# Fitting a minibinder to the protein component of ribonuclease P

This site on the ribonuclease P protein component from Gammaproteobacteria poses a mixed chemical problem. Exposed hydrophobic side chains lie close to positive charges, hydroxyls and open backbone, so a binder must cover the oily parts without stranding polar groups away from water.

The target sequence is: MTHDNRFPRQARLLNSRAYTQVFSDVQFKTGNRHLLMLATQTRAPEPSQSRLGIIVARKHLKRAVDRNRIKRLVRESFRHRQNDIPSLDVIVLARPGIGTLDNQQLYQQLDRLWSKLSHQVDSTSL

The starting binder, a helical design of 64 residues, is: NEEEIREVMGAFLDMVREGPISEWEAYRRIFYKFLRNQLPGNEALIKKWMRKFDAGMERIRRAQ

Predicted complex (target, then binder):
Amino acid sequence: MTHDNRFPRQARLLNSRAYTQVFSDVQFKTGNRHLLMLATQTRAPEPSQSRLGIIVARKHLKRAVDRNRIKRLVRESFRHRQNDIPSLDVIVLARPGIGTLDNQQLYQQLDRLWSKLSHQVDSTSL
Amino acid sequence: NEEEIREVMGAFLDMVREGPISEWEAYRRIFYKFLRNQLPGNEALIKKWMRKFDAGMERIRRAQ
Repeated sequence: MTHDNRFPRQARLLNSRAYTQVFSDVQFKTGNRHLLMLATQTRAPEPSQSRLGIIVARKHLKRAVDRNRIKRLVRESFRHRQNDIPSLDVIVLARPGIGTLDNQQLYQQLDRLWSKLSHQVDSTSL
Repeated sequence: NEEEIREVMGAFLDMVREGPISEWEAYRRIFYKFLRNQLPGNEALIKKWMRKFDAGMERIRRAQ
């Protein structure tokens, strides 16, 4: 089994401390009924790359396969937008009802939110 | 808004439930900092949310 390295460690928020540092210093926020994105300036040692954390609570999606589908789509959308997002640490939080979205609907919502986030950052002249 | 704060509180309580008890105070402190960030100057509302968070942690403790 060859592990796919399309989402490398440098692009991931790796521990609870990194997650909580974003929560304590939210500088940019965007979302909709199903998704919330919270972001701050990256704390990565090499600030040229954004990092991603994903939270999908068991209370919203009890089955692991359903939670993993959400996480996979979030990672995929982030990877496609990574060059457009300036050096941010971003947490994507799933909200109630997200499991009712099919893959195309979820991807389209994510893509719109990445655009809104990037616009917020550009407007503040980071 | 209130709904967003409730979702973040739920995420932290999930971390409490899934994580070691030695991390609980750290999660509580960071949730407090999140509330300070989201509700600047509103100490009464921050205290109400912290009471909800503490009640949630107590329920988790009792279920352990």

All structures and binding effects here are model predictions, and experiments might show something different. Each variant is made from, and compared with, the best design so far, called the incumbent.

## The basic patch around target Arg95

Is the E7D version a better binder than the starting design? Yes, it is predicted to be far better, and it becomes the incumbent. On the binder's first helix, Glu7 hydrogen-bonds to target His60 and rests against Pro96. The shorter Asp7 instead forms a salt bridge with target Arg95, while binder Glu3 loses its own.

Elsewhere, binder Asp14 gains a hydrogen bond to the backbone of target Arg58, binder Glu18 and Asn37 settle against target Arg58 and Val26 respectively, and binder Ala11 leaves target Ile55. The benefit may therefore extend beyond the new charge pair.

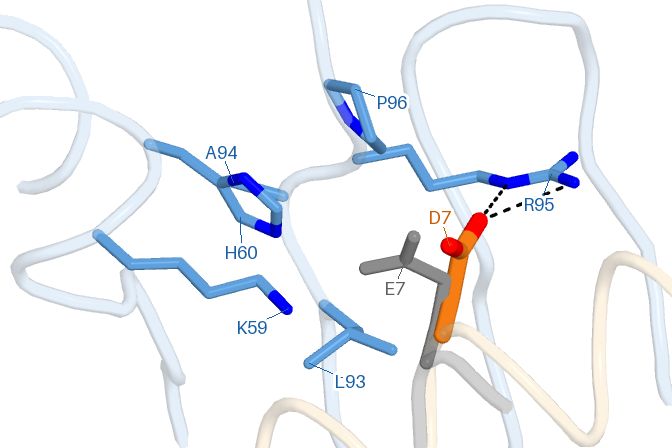
E7D, with the old side chain gray, the new one orange, and target Lys59, His60, Leu93, Ala94, Arg95 and Pro96 blue. Here and below, any dashes link polar atoms that lie close in one sampled model; the text counts only contacts that most of the models share.

How does E3R/A44K alter the interaction with the target? The modelled interaction is diminished. Binder Glu3 only grazes target Arg95, and Arg3 brings a like charge close to it. Position 44, on the binder's third helix, has no lasting target contact either way, so repulsion is the likelier cause, though neither swap is isolated.

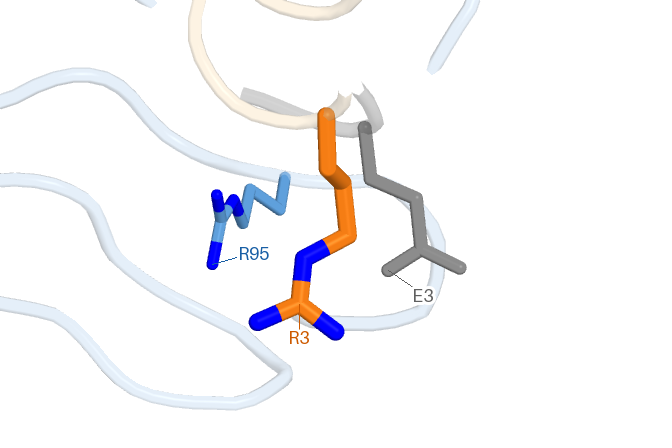
E3R beside target Arg95.

Is binding enhanced by E4D/E18N? Yes, the prediction is that it is, and both swaps carry forward. Binder Asp4 keeps the glutamate's packing against target Lys29 and Leu36 and its salt bridge to Lys29, and adds a bridge to Arg95. Binder Asn18 gives up a salt bridge with target Arg58 but still lies against it, as binder Asp14 now does. An acid shared between positive charges may explain the gain, although either swap could contribute.

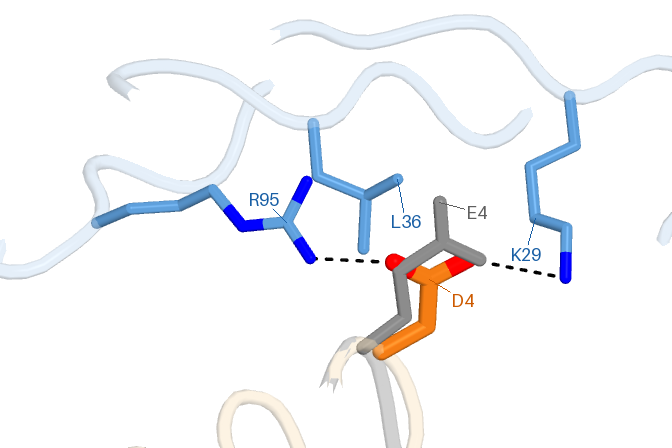
E4D with target Lys29, Leu36 and Arg95.

Is the D7K/F34I variant a weaker or stronger partner? Far weaker, it appears from the prediction, which cannot place the binder reliably. Lys7 reverses the charge that pairs with target Arg95, and Ile34 removes a second-helix ring that covers target Phe23 and Val26. Either could be costly, but there are no trustworthy new contacts to compare.

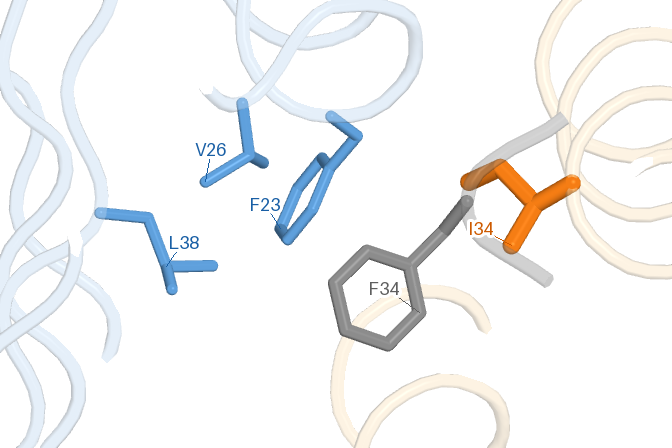
F34I with target Phe23, Val26 and Leu38.

## The surface around target Phe23

Does N1L/F12L make a better binder than the incumbent? No, it is computed to be a much poorer one. Binder position 1 merely brushes target Lys29 before and after. On the first helix, Phe12 sits against target Phe23, which Leu12 scarcely reaches, and binder Asp14 loses its packing on target Arg58 and a hydrogen bond to the Lys59 backbone. Removing the ring may unsettle this helix.

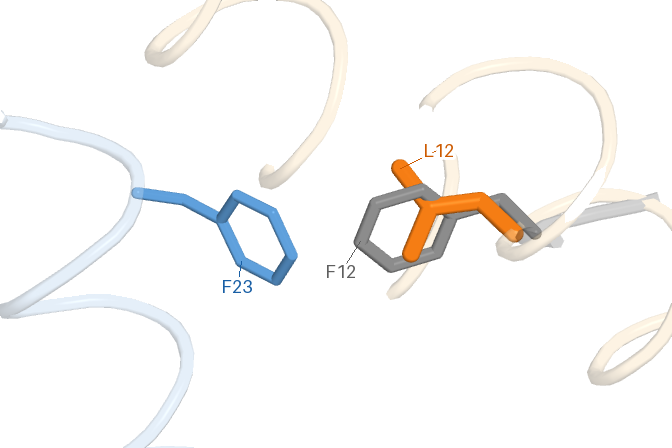
F12L beside target Phe23.

What does N1M/I30T do to the interaction? It leaves predicted binding about the same, so the incumbent stays. Binder Met1 has no stable target contact. On the second helix, Thr30 keeps isoleucine's packing against target Thr20 and Phe23 and adds a hydrogen bond to Thr20. Both side chains branch at the beta carbon, which may make the exchange easy.

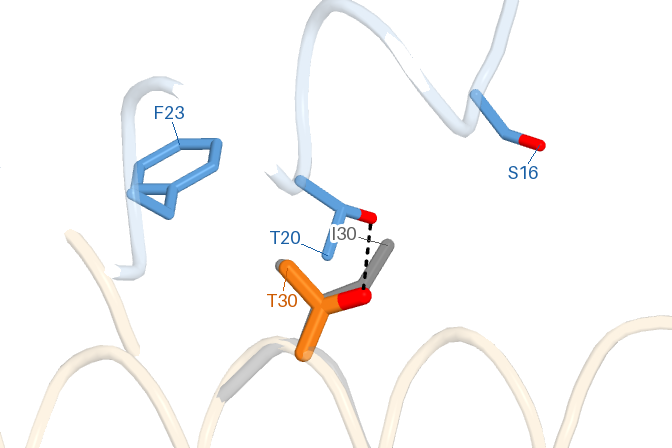
I30T with target Ser16, Thr20 and Phe23.

Is binding enhanced by N37H? No, it is expected to diminish. Like the asparagine it replaces on the second helix, His37 lies against target Ser24, Asp25 and Val26, and it even adds a hydrogen bond to the Val26 backbone. These contacts do not explain the loss.

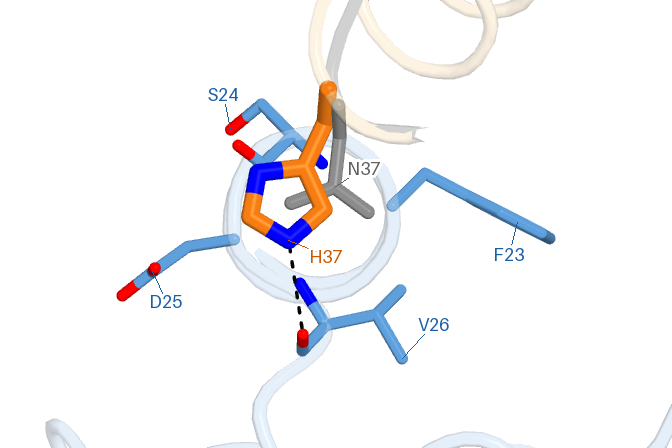
N37H with target Phe23, Ser24, Asp25 and Val26.

Is F12L alone a weaker or stronger partner? Much weaker, the model suggests. Binder Leu12 still meets target Phe23, but binder Asp14 again loses its hydrogen bond to the backbone of target Lys59. In this incumbent, then, the swap is harmful without N1L, perhaps because the smaller side chain changes how the helix rests.

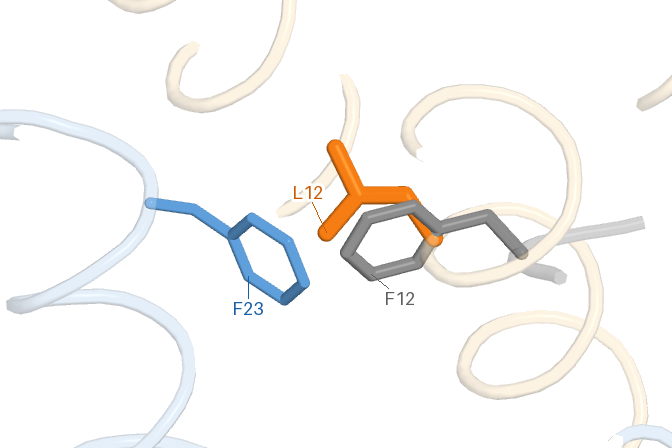
F12L with target Phe23.

## The target's charged side chains and the Arg58 loop

Is the E3W/D7M version better than the incumbent? No, it is predicted to bind far more poorly. Binder Trp3, like Glu3, hardly reaches target Arg95. Binder Met7 spreads over target His60, Leu93, Ala94 and Arg95, but cannot form aspartate's salt bridge. Added packing seems a poor substitute for that charge pair, though the tryptophan may share the blame.

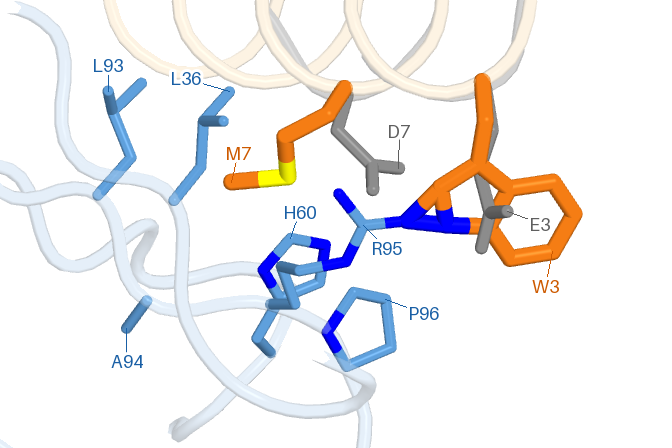
D7M and E3W near target His60, Leu93, Ala94 and Arg95.

How does D4L/Q38D change the interaction? It is greatly diminished in the model. Binder Leu4 keeps contact with target Leu36 but forfeits the bridges to Lys29 and Arg95. On the second helix, Asp38 replaces glutamine's hydrogen bond to target Lys29 with a salt bridge. The binder shifts, losing the packing of Asp14 on target Arg58 and of Asn37 on target Val26. The new bridge apparently cannot replace those lost.

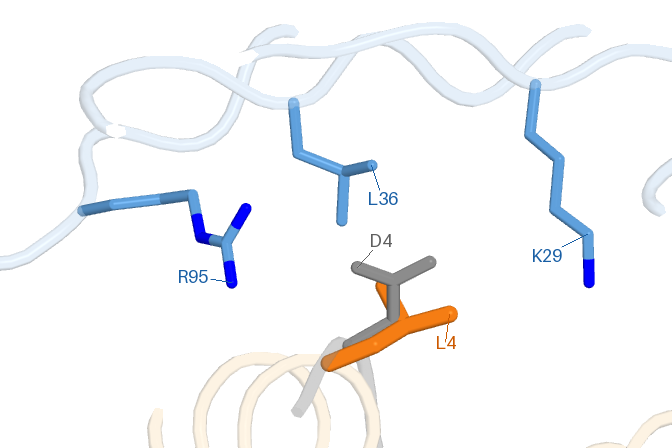
D4L with target Lys29, Leu36 and Arg95.

Does D14I/K33L enhance binding? No, computed binding falls sharply. Binder Asp14 nestles against target Ala57 and Arg58 and hydrogen-bonds to the backbone of Arg58 and Lys59, whereas Ile14 keeps only the Ala57 contact. Binder Asn18 also leaves target Arg58. Since binder Leu33 touches target Ser24 as the lysine does, the lost loop contacts are the more visible explanation, though an unproven one.

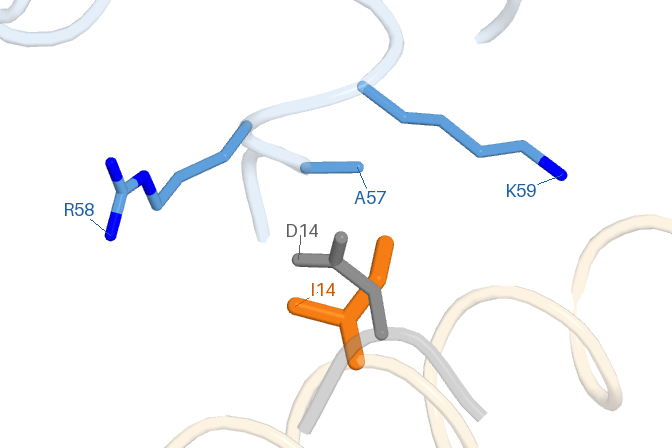
D14I with target Ala57, Arg58 and Lys59.

## The binder's second helix and its neighbours

Is the F12L/I30T variant a weaker or stronger partner? Stronger, by prediction, and it becomes the incumbent. Binder Leu12 still rests on target Phe23, and binder Thr30 on target Thr20 and Phe23, but the whole binder moves. Its Glu3 and Asp7 now press against target Arg95, and its Ala11 regains target Ile55. Meanwhile its Asp14 loses packing on target Ala57 and Arg58, along with the hydrogen bond to the Arg58 backbone.

F12L alone is very costly, and I30T alongside N1M is neutral, so the gain belongs to the combination. Two smaller side chains around target Phe23 may allow a seating that neither gives separately.

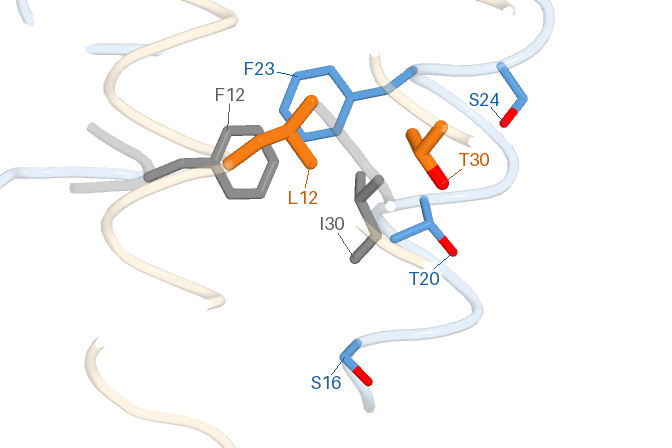
F12L and I30T with target Ser16, Thr20, Phe23 and Ser24.

Is K33G/Q38I a better binder than this incumbent? No, it is expected to be far poorer. Binder Gly33 all but loses the lysine's contact with target Ser24, and binder Ile38 cannot make glutamine's hydrogen bond to target Lys29. Glycine also tends to destabilize helices, which may add to the cost.

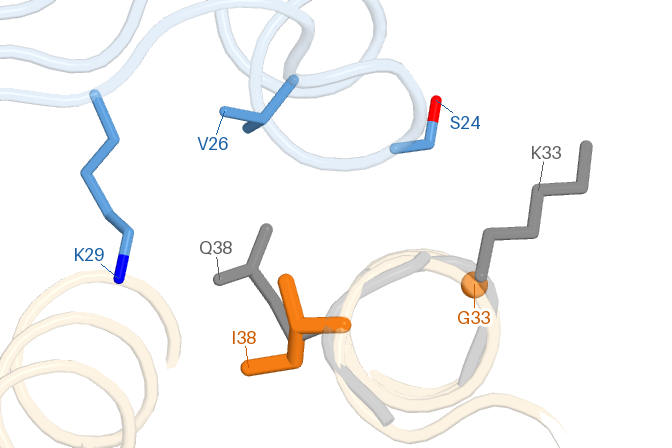
K33G and Q38I with target Ser24, Val26 and Lys29.

How does E23D alter the interaction? It is essentially unaltered in the model, and the swap is not kept. Binder Glu23 hydrogen-bonds to target Ser16, while the shorter Asp23 finds no steady partner. That bond probably contributes little.

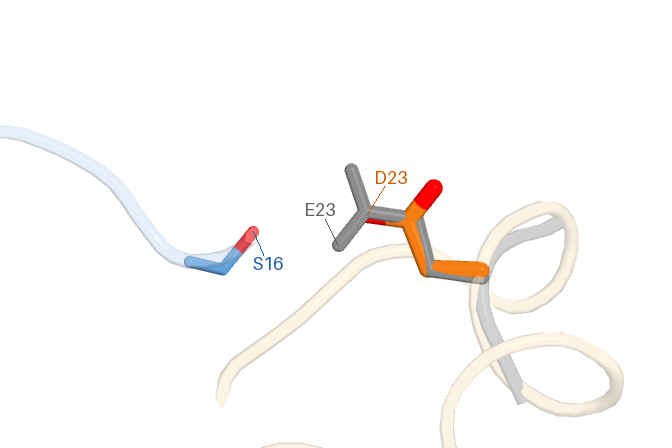
E23D beside target Ser16.

Is binding enhanced by K33L/N37F? No, it is predicted to be greatly diminished. Binder Leu33 retains contact with target Ser24, but binder Phe37 loses asparagine's hydrogen bond to the backbone of target Val26 and only skims that residue. The lost bond is a plausible cause, yet both variants containing K33L fare badly, so the leucine remains suspect.

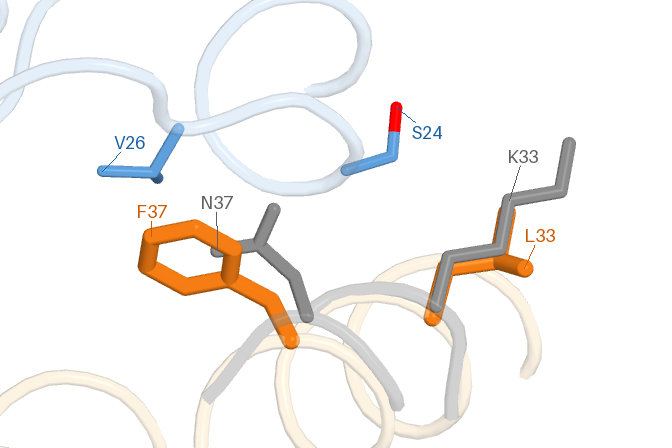
K33L and N37F with target Ser24 and Val26.

Is E3V/N37E a weaker or stronger partner? Weaker, the calculation indicates. Binder Val3 loses most of glutamate's contact with target Arg95. Binder Glu37 keeps the hydrogen bond to the backbone of target Val26 but lies against the negatively charged Asp25. Repulsion and lost packing may outweigh the new contacts of binder Ala11 with target Leu93 and binder Thr30 with target Ser24.

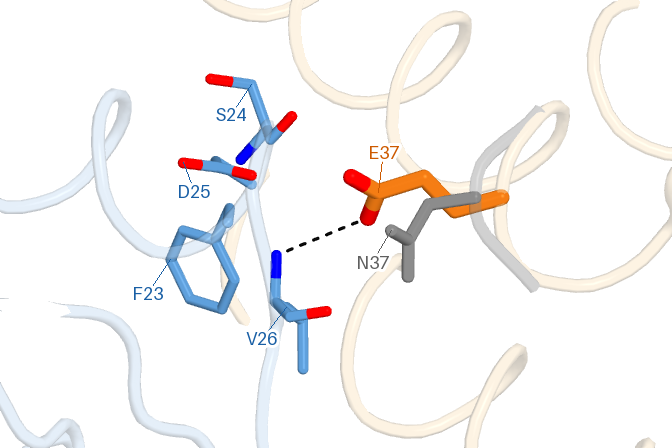
N37E with target Phe23, Ser24, Asp25 and Val26.

## The whole interface

The best design carries E4D/E7D/F12L/E18N/I30T. Its interface is modelled with confidence, and it is predicted to bind far better than the start.

Its sequence is: NEEDIRDVMGALLDMVRNGPISEWEAYRRTFYKFLRNQLPGNEALIKKWMRKFDAGMERIRRAQ

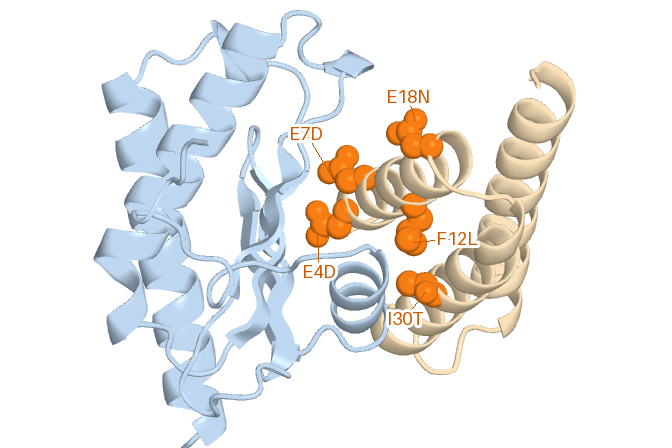
The final complex, with the target pale blue, the binder pale orange and side chains that differ from the start as orange spheres.

The predictions favor short acids on the binder's first helix: Asp7 facing target Arg95, and Asp4 shared between target Lys29 and Arg95. Nonpolar side chains cover the middle, with binder Val8 and Leu12 on target Phe23, Ala11 on target Ile55, and Met15 on target Tyr19. Leucine at binder position 12 is favored only together with Thr30; alongside Ile30, phenylalanine does much better.

On the second helix, the predictions favor keeping Phe34 against target Val26 and Lys33 against target Ser24, with neutral amides for hydrogen bonding: Asn37 to the backbone of target Val26, and Gln38 to target Lys29.

They disfavor positive charge near target Arg95, an acid beside target Asp25, rings at binder position 37, glycine at 33, and hydrophobic replacements for binder Asp4, Asp7, Asp14 or Gln38. Most of these warnings rest on paired swaps, so they apply most firmly to the combinations tried.